# Fitting a minibinder to a MobA/MobL domain

This site posed a problem of mixed chemistry: aromatic and aliphatic side chains lay among charged groups and backbone atoms able to form hydrogen bonds. A binder had to cover the greasy surfaces without burying polar groups unpartnered. The target was a bacterial MobA/MobL domain-containing protein, and the binder had 63 residues. Every structure and outcome here was computed, not measured in a laboratory.

Target sequence: MNFMFGVLEREYAGRTNSAVEFATAKLQPVPAATEHVFVTAERAEVILPDGADDRFADPMVLAEEVDRAAVPGKPALLCYVTLYYPDVVRLHHAWSDARSFAAVLADRFDVATITALHAPHRAGSANPVHAHLLVAPRRLTALGLGQYEHMFCFPRGQRELARMWDEHRAALVRA

Starting binder: MITMMDQMRKLADFAGLSGGIKQAILKKVDDLIRSHDWNGLDNYVAKLMFKYPEAWKAVIESN

Predicted structure:
Amino acid sequence: MNFMFGVLEREYAGRTNSAVEFATAKLQPVPAATEHVFVTAERAEVILPDGADDRFADPMVLAEEVDRAAVPGKPALLCYVTLYYPDVVRLHHAWSDARSFAAVLADRFDVATITALHAPHRAGSANPVHAHLLVAPRRLTALGLGQYEHMFCFPRGQRELARMWDEHRAALVRA
Amino acid sequence: MITMMDQMRKLADFAGLSGGIKQAILKKVDDLIRSHDWNGLDNYVAKLMFKYPEAWKAVIESN
């Protein structure tokens, strides 16, 4: 299985997590060489649902809003899905595939996703090419972050998202 | 609840790892989470997934 799922929660063992910090780590798999280049991932894009304010196309603006609007008693900050491409030859194909899956999530659930492509081999790692999909687990409309989507908040969403991913890959092969 | 601890606990169980190895894995995952070493966590979890692929498949199917 080339699929990983997790939920970043606001609290862990008495320590506070942040969507901003977590997203920064995925946008910067290697240190920024200069202060003028923030994103060091091979590709990064926020995939927005229809009706979302365009300002949320900036991944840090979105992550800041996730932290700001967090609801007491609702621990999920981000659902994080990782898609692995161990056999991909061209990074462009992995990127197209990952961003199109994020678009499926936006269309179906009205959720925004910070999508980042990593190429660890360019930094000397043996880890495969992979994409991080950081899903804000709330419907995002013109009114901002609203209703939580439970599929992205709890471990039971893992099987359904993996099934959707398998179907998405099968459809791309036929296309 | 952070699902990564539960996922790695299940992975160790499905892979049939000894109690000592299981506890070492969970300790390292816990340390990476507590230190906010998110890229280190990615790297470690990926190594475990690809080292124990049948166990990881069972984790996904168990949910």

Each round edited the running best, which at first was the starting binder.

## Round 1: p.Met4Tyr/p.Ile33Phe

With p.Met4Tyr/p.Ile33Phe applied, predicted binding went down sharply. Binder Tyr4 kept methionine's contacts with target Met4 and Tyr80, and Phe33 still met target Tyr12, although binder Met5 and Arg34 stopped resting against that ring. The added bulk may have shifted the fit, but neither edit could be blamed alone.

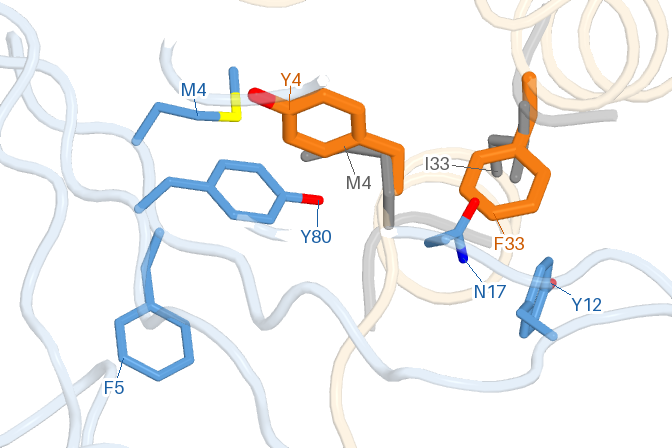
The p.Met4Tyr/p.Ile33Phe edits near target Met4, Tyr12 and Tyr80, with old side chains gray, new ones orange and target residues blue. The close-ups each come from a single predicted structure, whose polar contacts are dashed; the discussion ignores those that don't recur across predictions.

## Round 2: p.Val45Ile/p.Ala46Asn

Against p.Val45Ile/p.Ala46Asn, the running best remained the better predicted binder. Binder Ile45 touched target Met4 as valine had, while Asn46 added a hydrogen bond to target Tyr84. The contacts did not explain the decline.

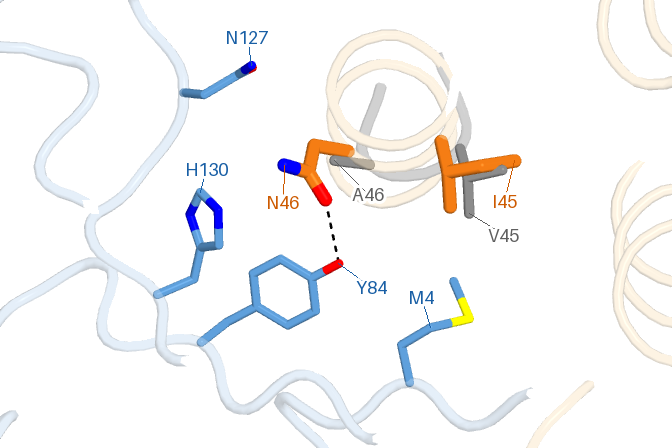
The p.Val45Ile/p.Ala46Asn edits near target Met4 and Tyr84.

## Round 3: p.Trp38Phe

For the p.Trp38Phe variant, predicted affinity fell. Binder Trp38 had spanned target Leu8, Asn17, Glu21, Phe22 and Ala25. Phenylalanine lost Leu8 and Asn17, though its backbone gained a hydrogen bond to target Lys26. The smaller ring probably underfilled this patch.

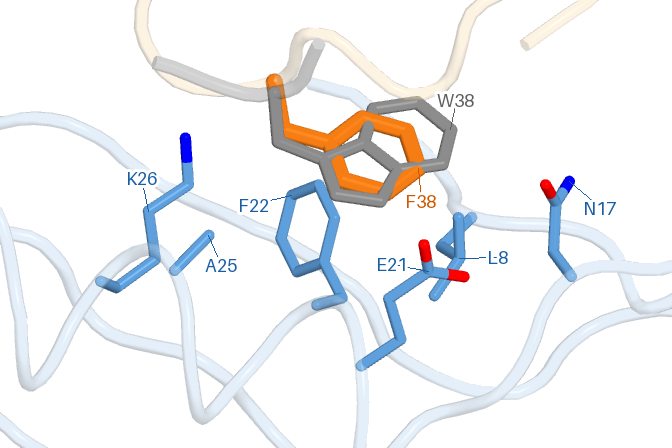
The p.Trp38Phe edit among target Leu8, Asn17, Glu21, Phe22 and Ala25.

## Round 4: p.Asn43His

The p.Asn43His variant did essentially nothing to modelled binding. Binder His43 hydrogen-bonded to target Asn127 just as asparagine had, so either polar group seemed adequate. The starting binder remained the running best.

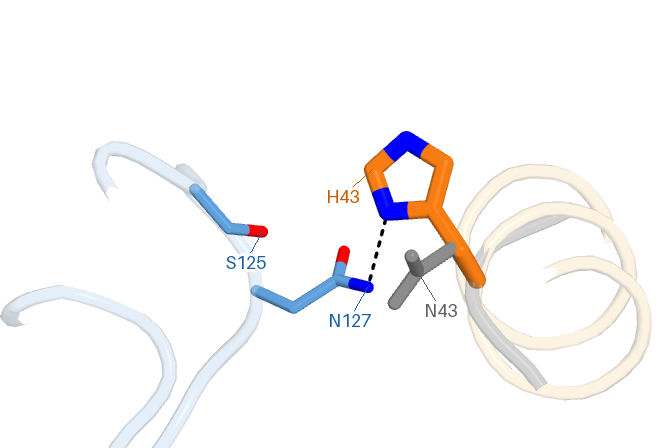
The p.Asn43His edit near target Ser125 and Asn127.

## Round 5: p.Met1Phe/p.Ile2Gly

The p.Met1Phe/p.Ile2Gly pair appeared detrimental to predicted binding. Binder Met1 had touched target Glu9; Phe1 bonded to it through the backbone and reached target Leu8, Tyr12 and Tyr80. Binder Met5 lost Tyr12, however, and position 2 stayed marginal. Glycine may have loosened the first helix, though its effect was not isolated.

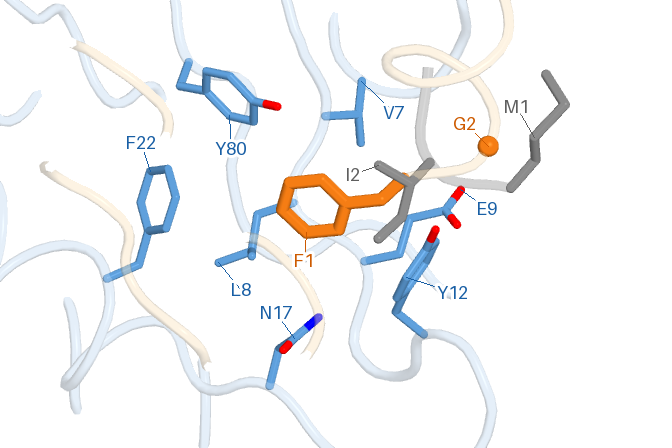
The p.Met1Phe/p.Ile2Gly edits near target Leu8, Glu9, Tyr12 and Tyr80, with the old binder laid onto the new pose.

## Round 6: p.Asn39Phe/p.Asn63Phe

With p.Asn39Phe/p.Asn63Phe applied, predicted binding stayed flat. Binder Phe39 gave up contact and a hydrogen bond with target Ala25 to meet target Pro29. Phe63, replacing a loosely engaged asparagine, settled against target Pro155 and Gln158 and made a backbone bond to Arg159. Gains and losses may have cancelled, and the pair was dropped.

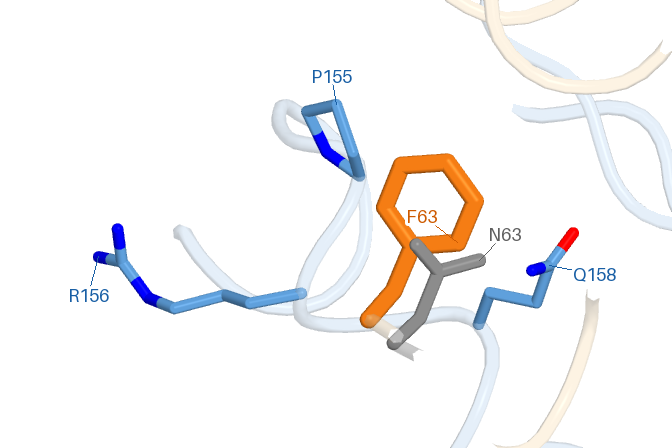
The p.Asn63Phe edit near target Pro155 and Gln158.

## Round 7: p.Thr3Ile/p.Ala46Arg

With p.Thr3Ile/p.Ala46Arg, the running best was outperformed in the prediction. Binder Thr3 had lacked a steady partner, whereas Ile3 nestled among target Phe5, Val7, Phe154 and Pro155. Arg46 kept alanine's contact with target Tyr84, extended to Pro128 and hydrogen-bonded to Asn127.

Both hydrophobic burial and arginine's long, polar-tipped reach plausibly helped, but their shares were unknown. Both edits were carried forward.

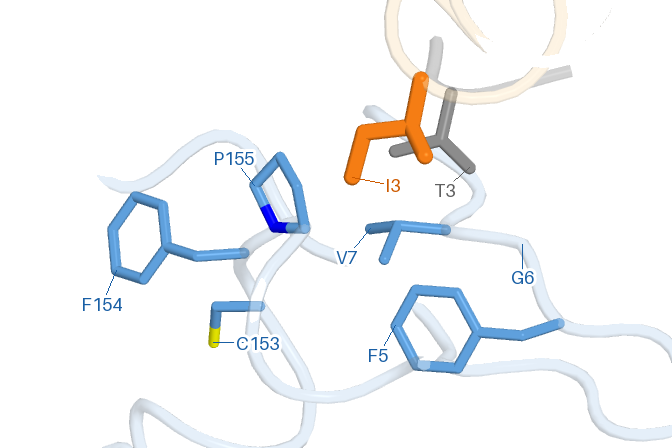
The p.Thr3Ile edit among target Phe5, Val7, Phe154 and Pro155.

## Round 8: p.Arg34Glu/p.Val45Leu

For p.Arg34Glu/p.Val45Leu, predicted affinity fell steeply. Binder Glu34 traded arginine's contact with target Tyr12 for a salt bridge to target Arg15. Leu45 engaged target Met4 more than valine had, while binder Val59 lost its backbone bond to target Gln158. An exposed salt bridge may have been poor payment for leaving Tyr12, but leucine could also have been responsible.

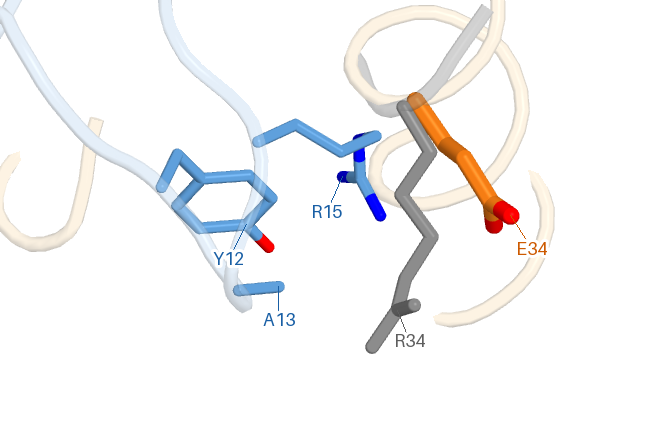
The p.Arg34Glu edit near target Tyr12 and Arg15.

## Round 9: p.Pro53Lys/p.Ile60Asn

The p.Pro53Lys/p.Ile60Asn variant left modelled binding essentially unchanged. Binder position 53 had no lasting partner before or after. Asn60 stayed against target Met1 and replaced isoleucine's packing against target Gln158 with a hydrogen bond, apparently an even trade. Neither edit was kept.

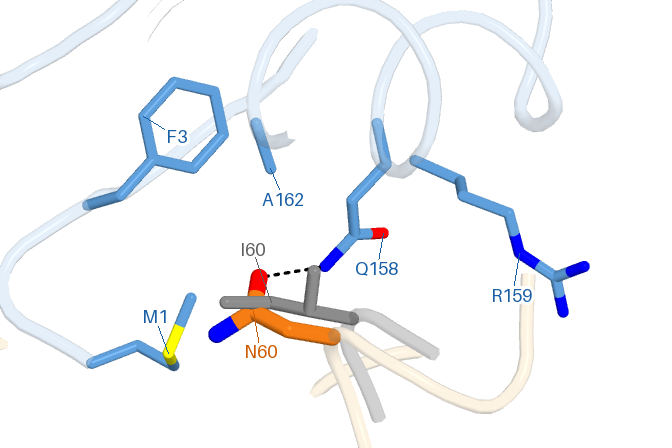
The p.Ile60Asn edit near target Met1 and Gln158.

## Round 10: p.Ile60Asp

The p.Ile60Asp edit appeared strongly detrimental to predicted binding. Binder Asp60 touched target Met1 and hydrogen-bonded to Gln158, much as Asn60 had, while binder Ile2 lost its backbone bond to target Glu9. Since the similarly shaped asparagine had been tolerated, the likely cost was stripping water from a charged group.

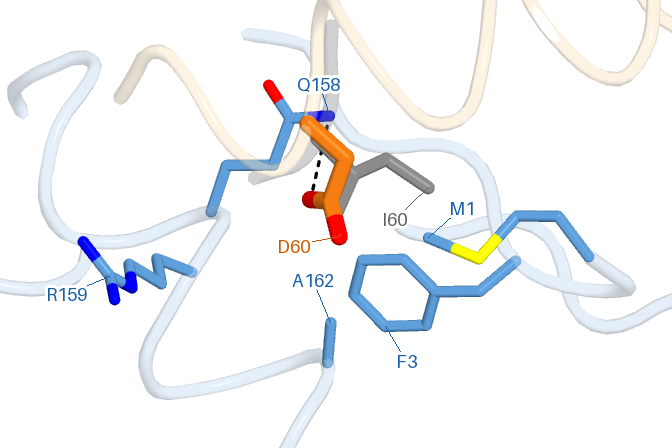
The p.Ile60Asp edit near target Met1, Phe3 and Gln158.

## Round 11: p.Met1Tyr/p.Ile60Leu

With p.Met1Tyr/p.Ile60Leu applied, predicted binding went down. Binder Tyr1 reproduced the contacts methionine now made with target Val7, Leu8, Glu9, Tyr12 and Tyr80, and Leu60 added target Phe3. Elsewhere, binder Arg34, Trp38 and Asn39 lost interactions with target Tyr12, Leu8 and Ala25, respectively. The ring may have crowded its neighbours, though leucine's part was unresolved.

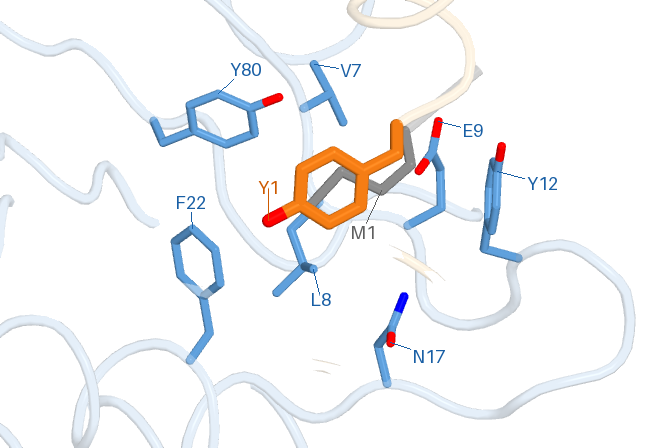
The p.Met1Tyr edit near target Val7, Leu8, Tyr12 and Tyr80.

## Round 12: p.Met4Glu

With p.Met4Glu, the running best was outperformed as a predicted binder. Binder Met4 had simply leaned on target Tyr80. Glu4 kept that contact, added target Gly6, and hydrogen-bonded to Tyr80 and the backbone of target Val7.

Unlike position 60, this spot seemed to offer a carboxylate enough partners to replace its lost water. The lone edit earned the credit and was carried forward.

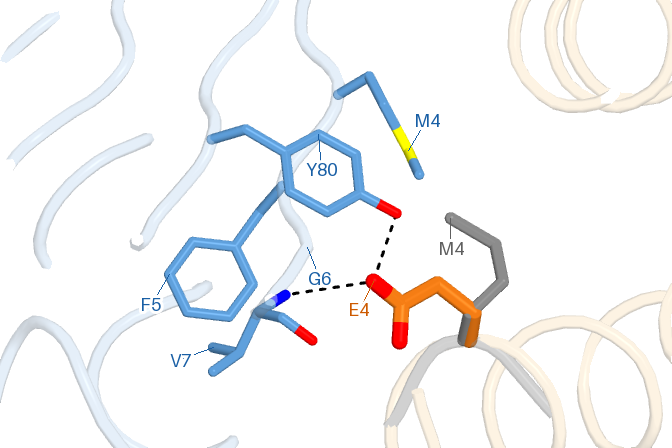
The p.Met4Glu edit near target Gly6, Val7 and Tyr80.

## Round 13: p.Phe50Val

For p.Phe50Val, predicted affinity fell. Binder Phe50 had lain against target Tyr84 and Pro128, whereas valine held neither, and binder Arg46 lost its hydrogen bond to target Asn127. Valine was probably too short to cover those rings.

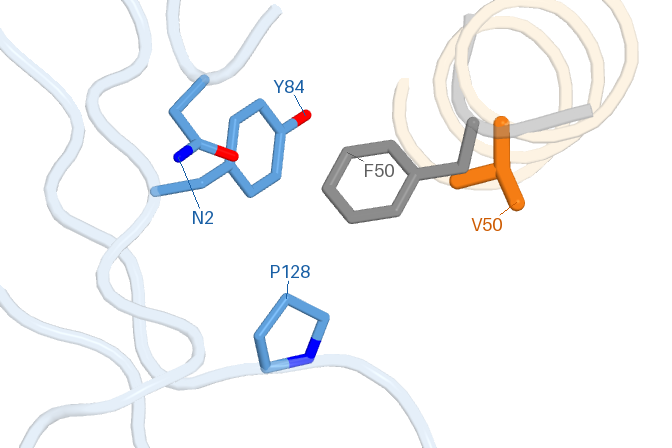
The p.Phe50Val edit near target Tyr84 and Pro128.

## Round 14: p.Asn39His/p.Val45Ile

The p.Asn39His/p.Val45Ile variant improved modelled binding. Binder His39 kept contact with target Ala25, added Pro29, and moved asparagine's hydrogen bond from the Ala25 backbone to that of target Gln28. Ile45 still met target Met4, which binder Met49 regained.

Histidine offered both a ring and a polar group, where Phe39 had offered only a ring. Ile45 had also appeared in a less favored pair, but neither edit was tested alone. Both were carried forward.

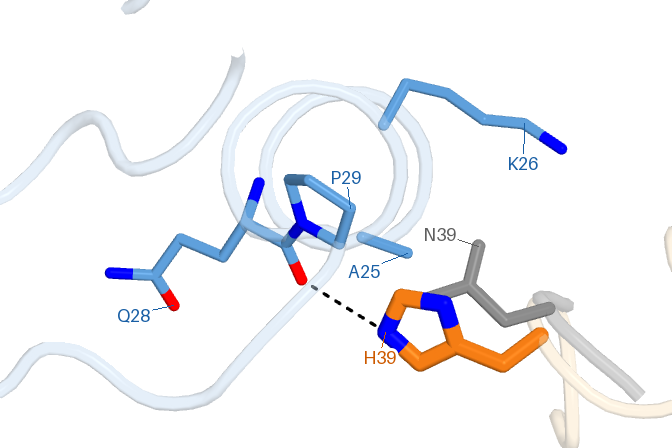
The p.Asn39His edit near target Ala25, Gln28 and Pro29.

## Round 15: p.Glu4Phe/p.Arg46Asp

The p.Glu4Phe/p.Arg46Asp pair appeared highly detrimental to predicted binding. Binder Phe4 touched target Met4 but forfeited glutamate's hydrogen bonds to target Val7 and Tyr80. Asp46 kept target Asn127 but lost Tyr84 and Pro128. Missing polar partners and shorter reach could each have contributed.

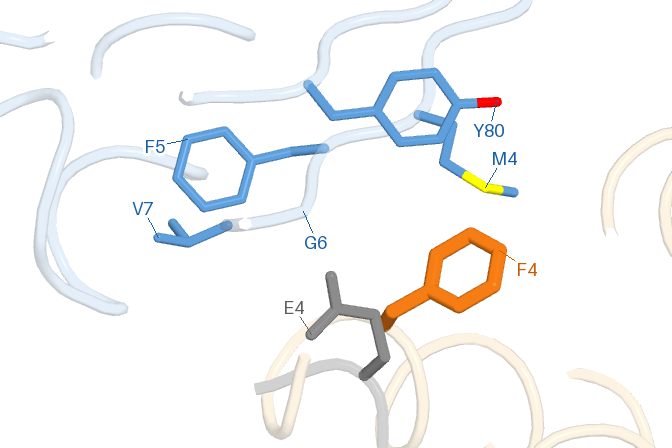
The p.Glu4Phe edit near target Met4, Val7 and Tyr80.

## Round 16: p.Leu41Ile/p.Glu61Trp

With p.Leu41Ile/p.Glu61Trp applied, predicted binding dropped sharply. Binder Leu41 had only grazed target Tyr80, and Glu61 had only brushed target Met1 and Arg159. The variant could not be placed reliably on the target, so contacts offered no explanation.

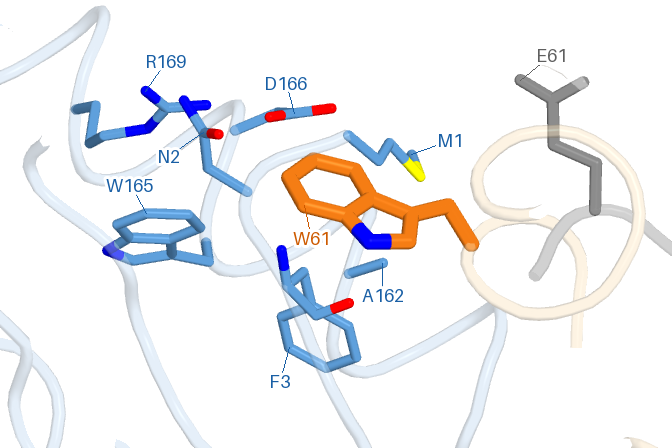
The p.Glu61Trp edit near target Met1, Phe3 and Ala162, with the variant laid onto the earlier design's pose.

## Round 17: p.Glu61Lys

With p.Glu61Lys, the running best was matched in the prediction. Binder Lys61, like glutamate, only skimmed target Arg159. Charge seemed to matter little at this peripheral position, and the edit was not kept.

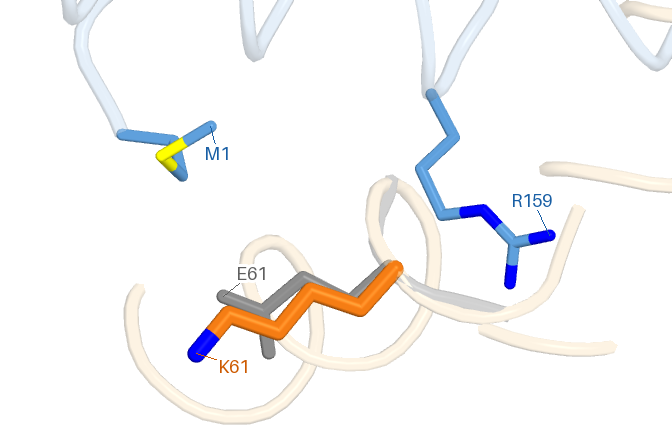
The p.Glu61Lys edit near target Met1 and Arg159.

## Round 18: p.Asn63Glu

For p.Asn63Glu, predicted affinity stayed level. Binder Glu63 formed a salt bridge with target Arg159, replacing asparagine's backbone bond to it and its contact with target Pro155. At an exposed chain end, water probably competed with the ion pair. Asn63 was retained.

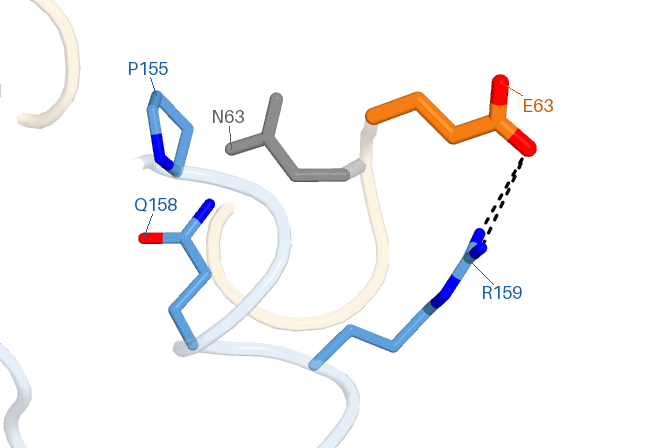
The p.Asn63Glu edit near target Pro155 and Arg159.

## Round 19: p.Glu4Asp/p.Gln7Arg

The p.Glu4Asp/p.Gln7Arg variant greatly reduced modelled binding. Binder Asp4 still bonded to target Tyr80 but lost Gly6 and the Val7 backbone. Arg7 kept glutamine's bond to the target Phe5 backbone but lost target Gln158. Side-chain length probably mattered at one or both positions.

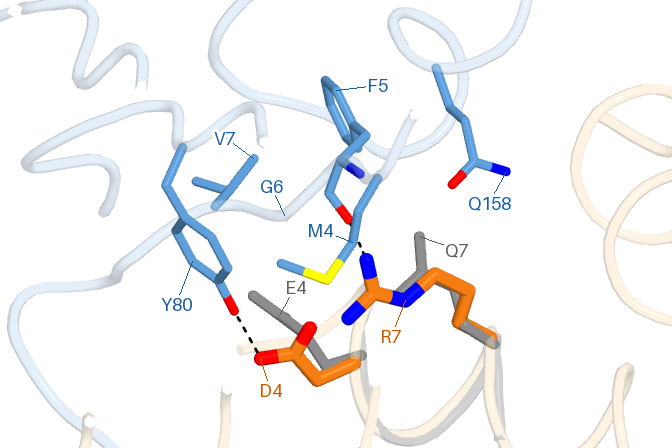
The p.Glu4Asp/p.Gln7Arg edits near target Phe5, Val7, Tyr80 and Gln158.

## The resulting design

The overall best came from round 14 and carried p.Thr3Ile/p.Met4Glu/p.Asn39His/p.Val45Ile/p.Ala46Arg. It was predicted to bind far better than the starting binder, with a confidently modelled interface.

Final binder: MIIEMDQMRKLADFAGLSGGIKQAILKKVDDLIRSHDWHGLDNYIRKLMFKYPEAWKAVIESN

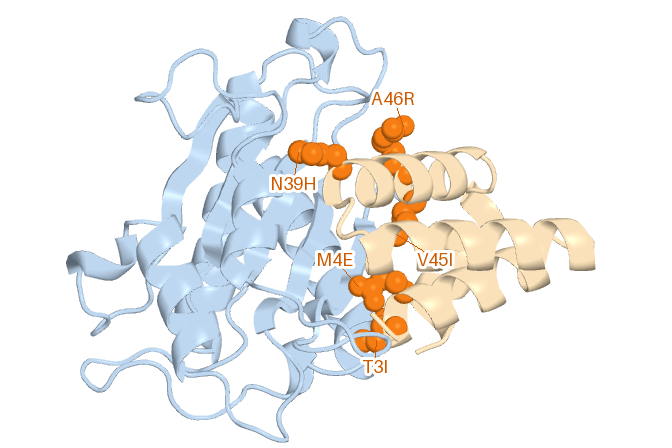
The final complex, with the target pale blue, the binder pale orange and side chains differing from the start as orange spheres.

## What this target wants from a binder

At the binder's N-terminus, the predictions favored Glu4, long enough to bond with both target Tyr80 and the Val7 backbone. They also favored a design with hydrophobic Ile3 against target Phe5, Val7, Phe154 and Pro155, and with Gln7 bridging the target Phe5 backbone and Gln158.

In the third helix, they favored large aromatics: binder Trp38 over target Leu8 and Phe22, and Phe50 over target Tyr84 and Pro128. Long, polar-tipped Arg46 beside target Asn127, the polar ring of His39 beside target Gln28 and Pro29, and aliphatic Ile45 against target Met4 each arrived in a favored pair. Binder Ile33 and Arg34 covered target Tyr12, while position 60, between target Met1 and Gln158, seemed to need an uncharged side chain.

The predictions disfavored shrinking binder positions 38 or 50 and placing aspartate at 60. With less certainty, because the edits were paired, they disfavored aromatics at 1 or 4, aspartate at 4 or 46, and glutamate at 34. Binder positions 43, 53 and 63 tolerated the replacements tried, as 61 did lysine, and new salt bridges at the rim brought no predicted gain.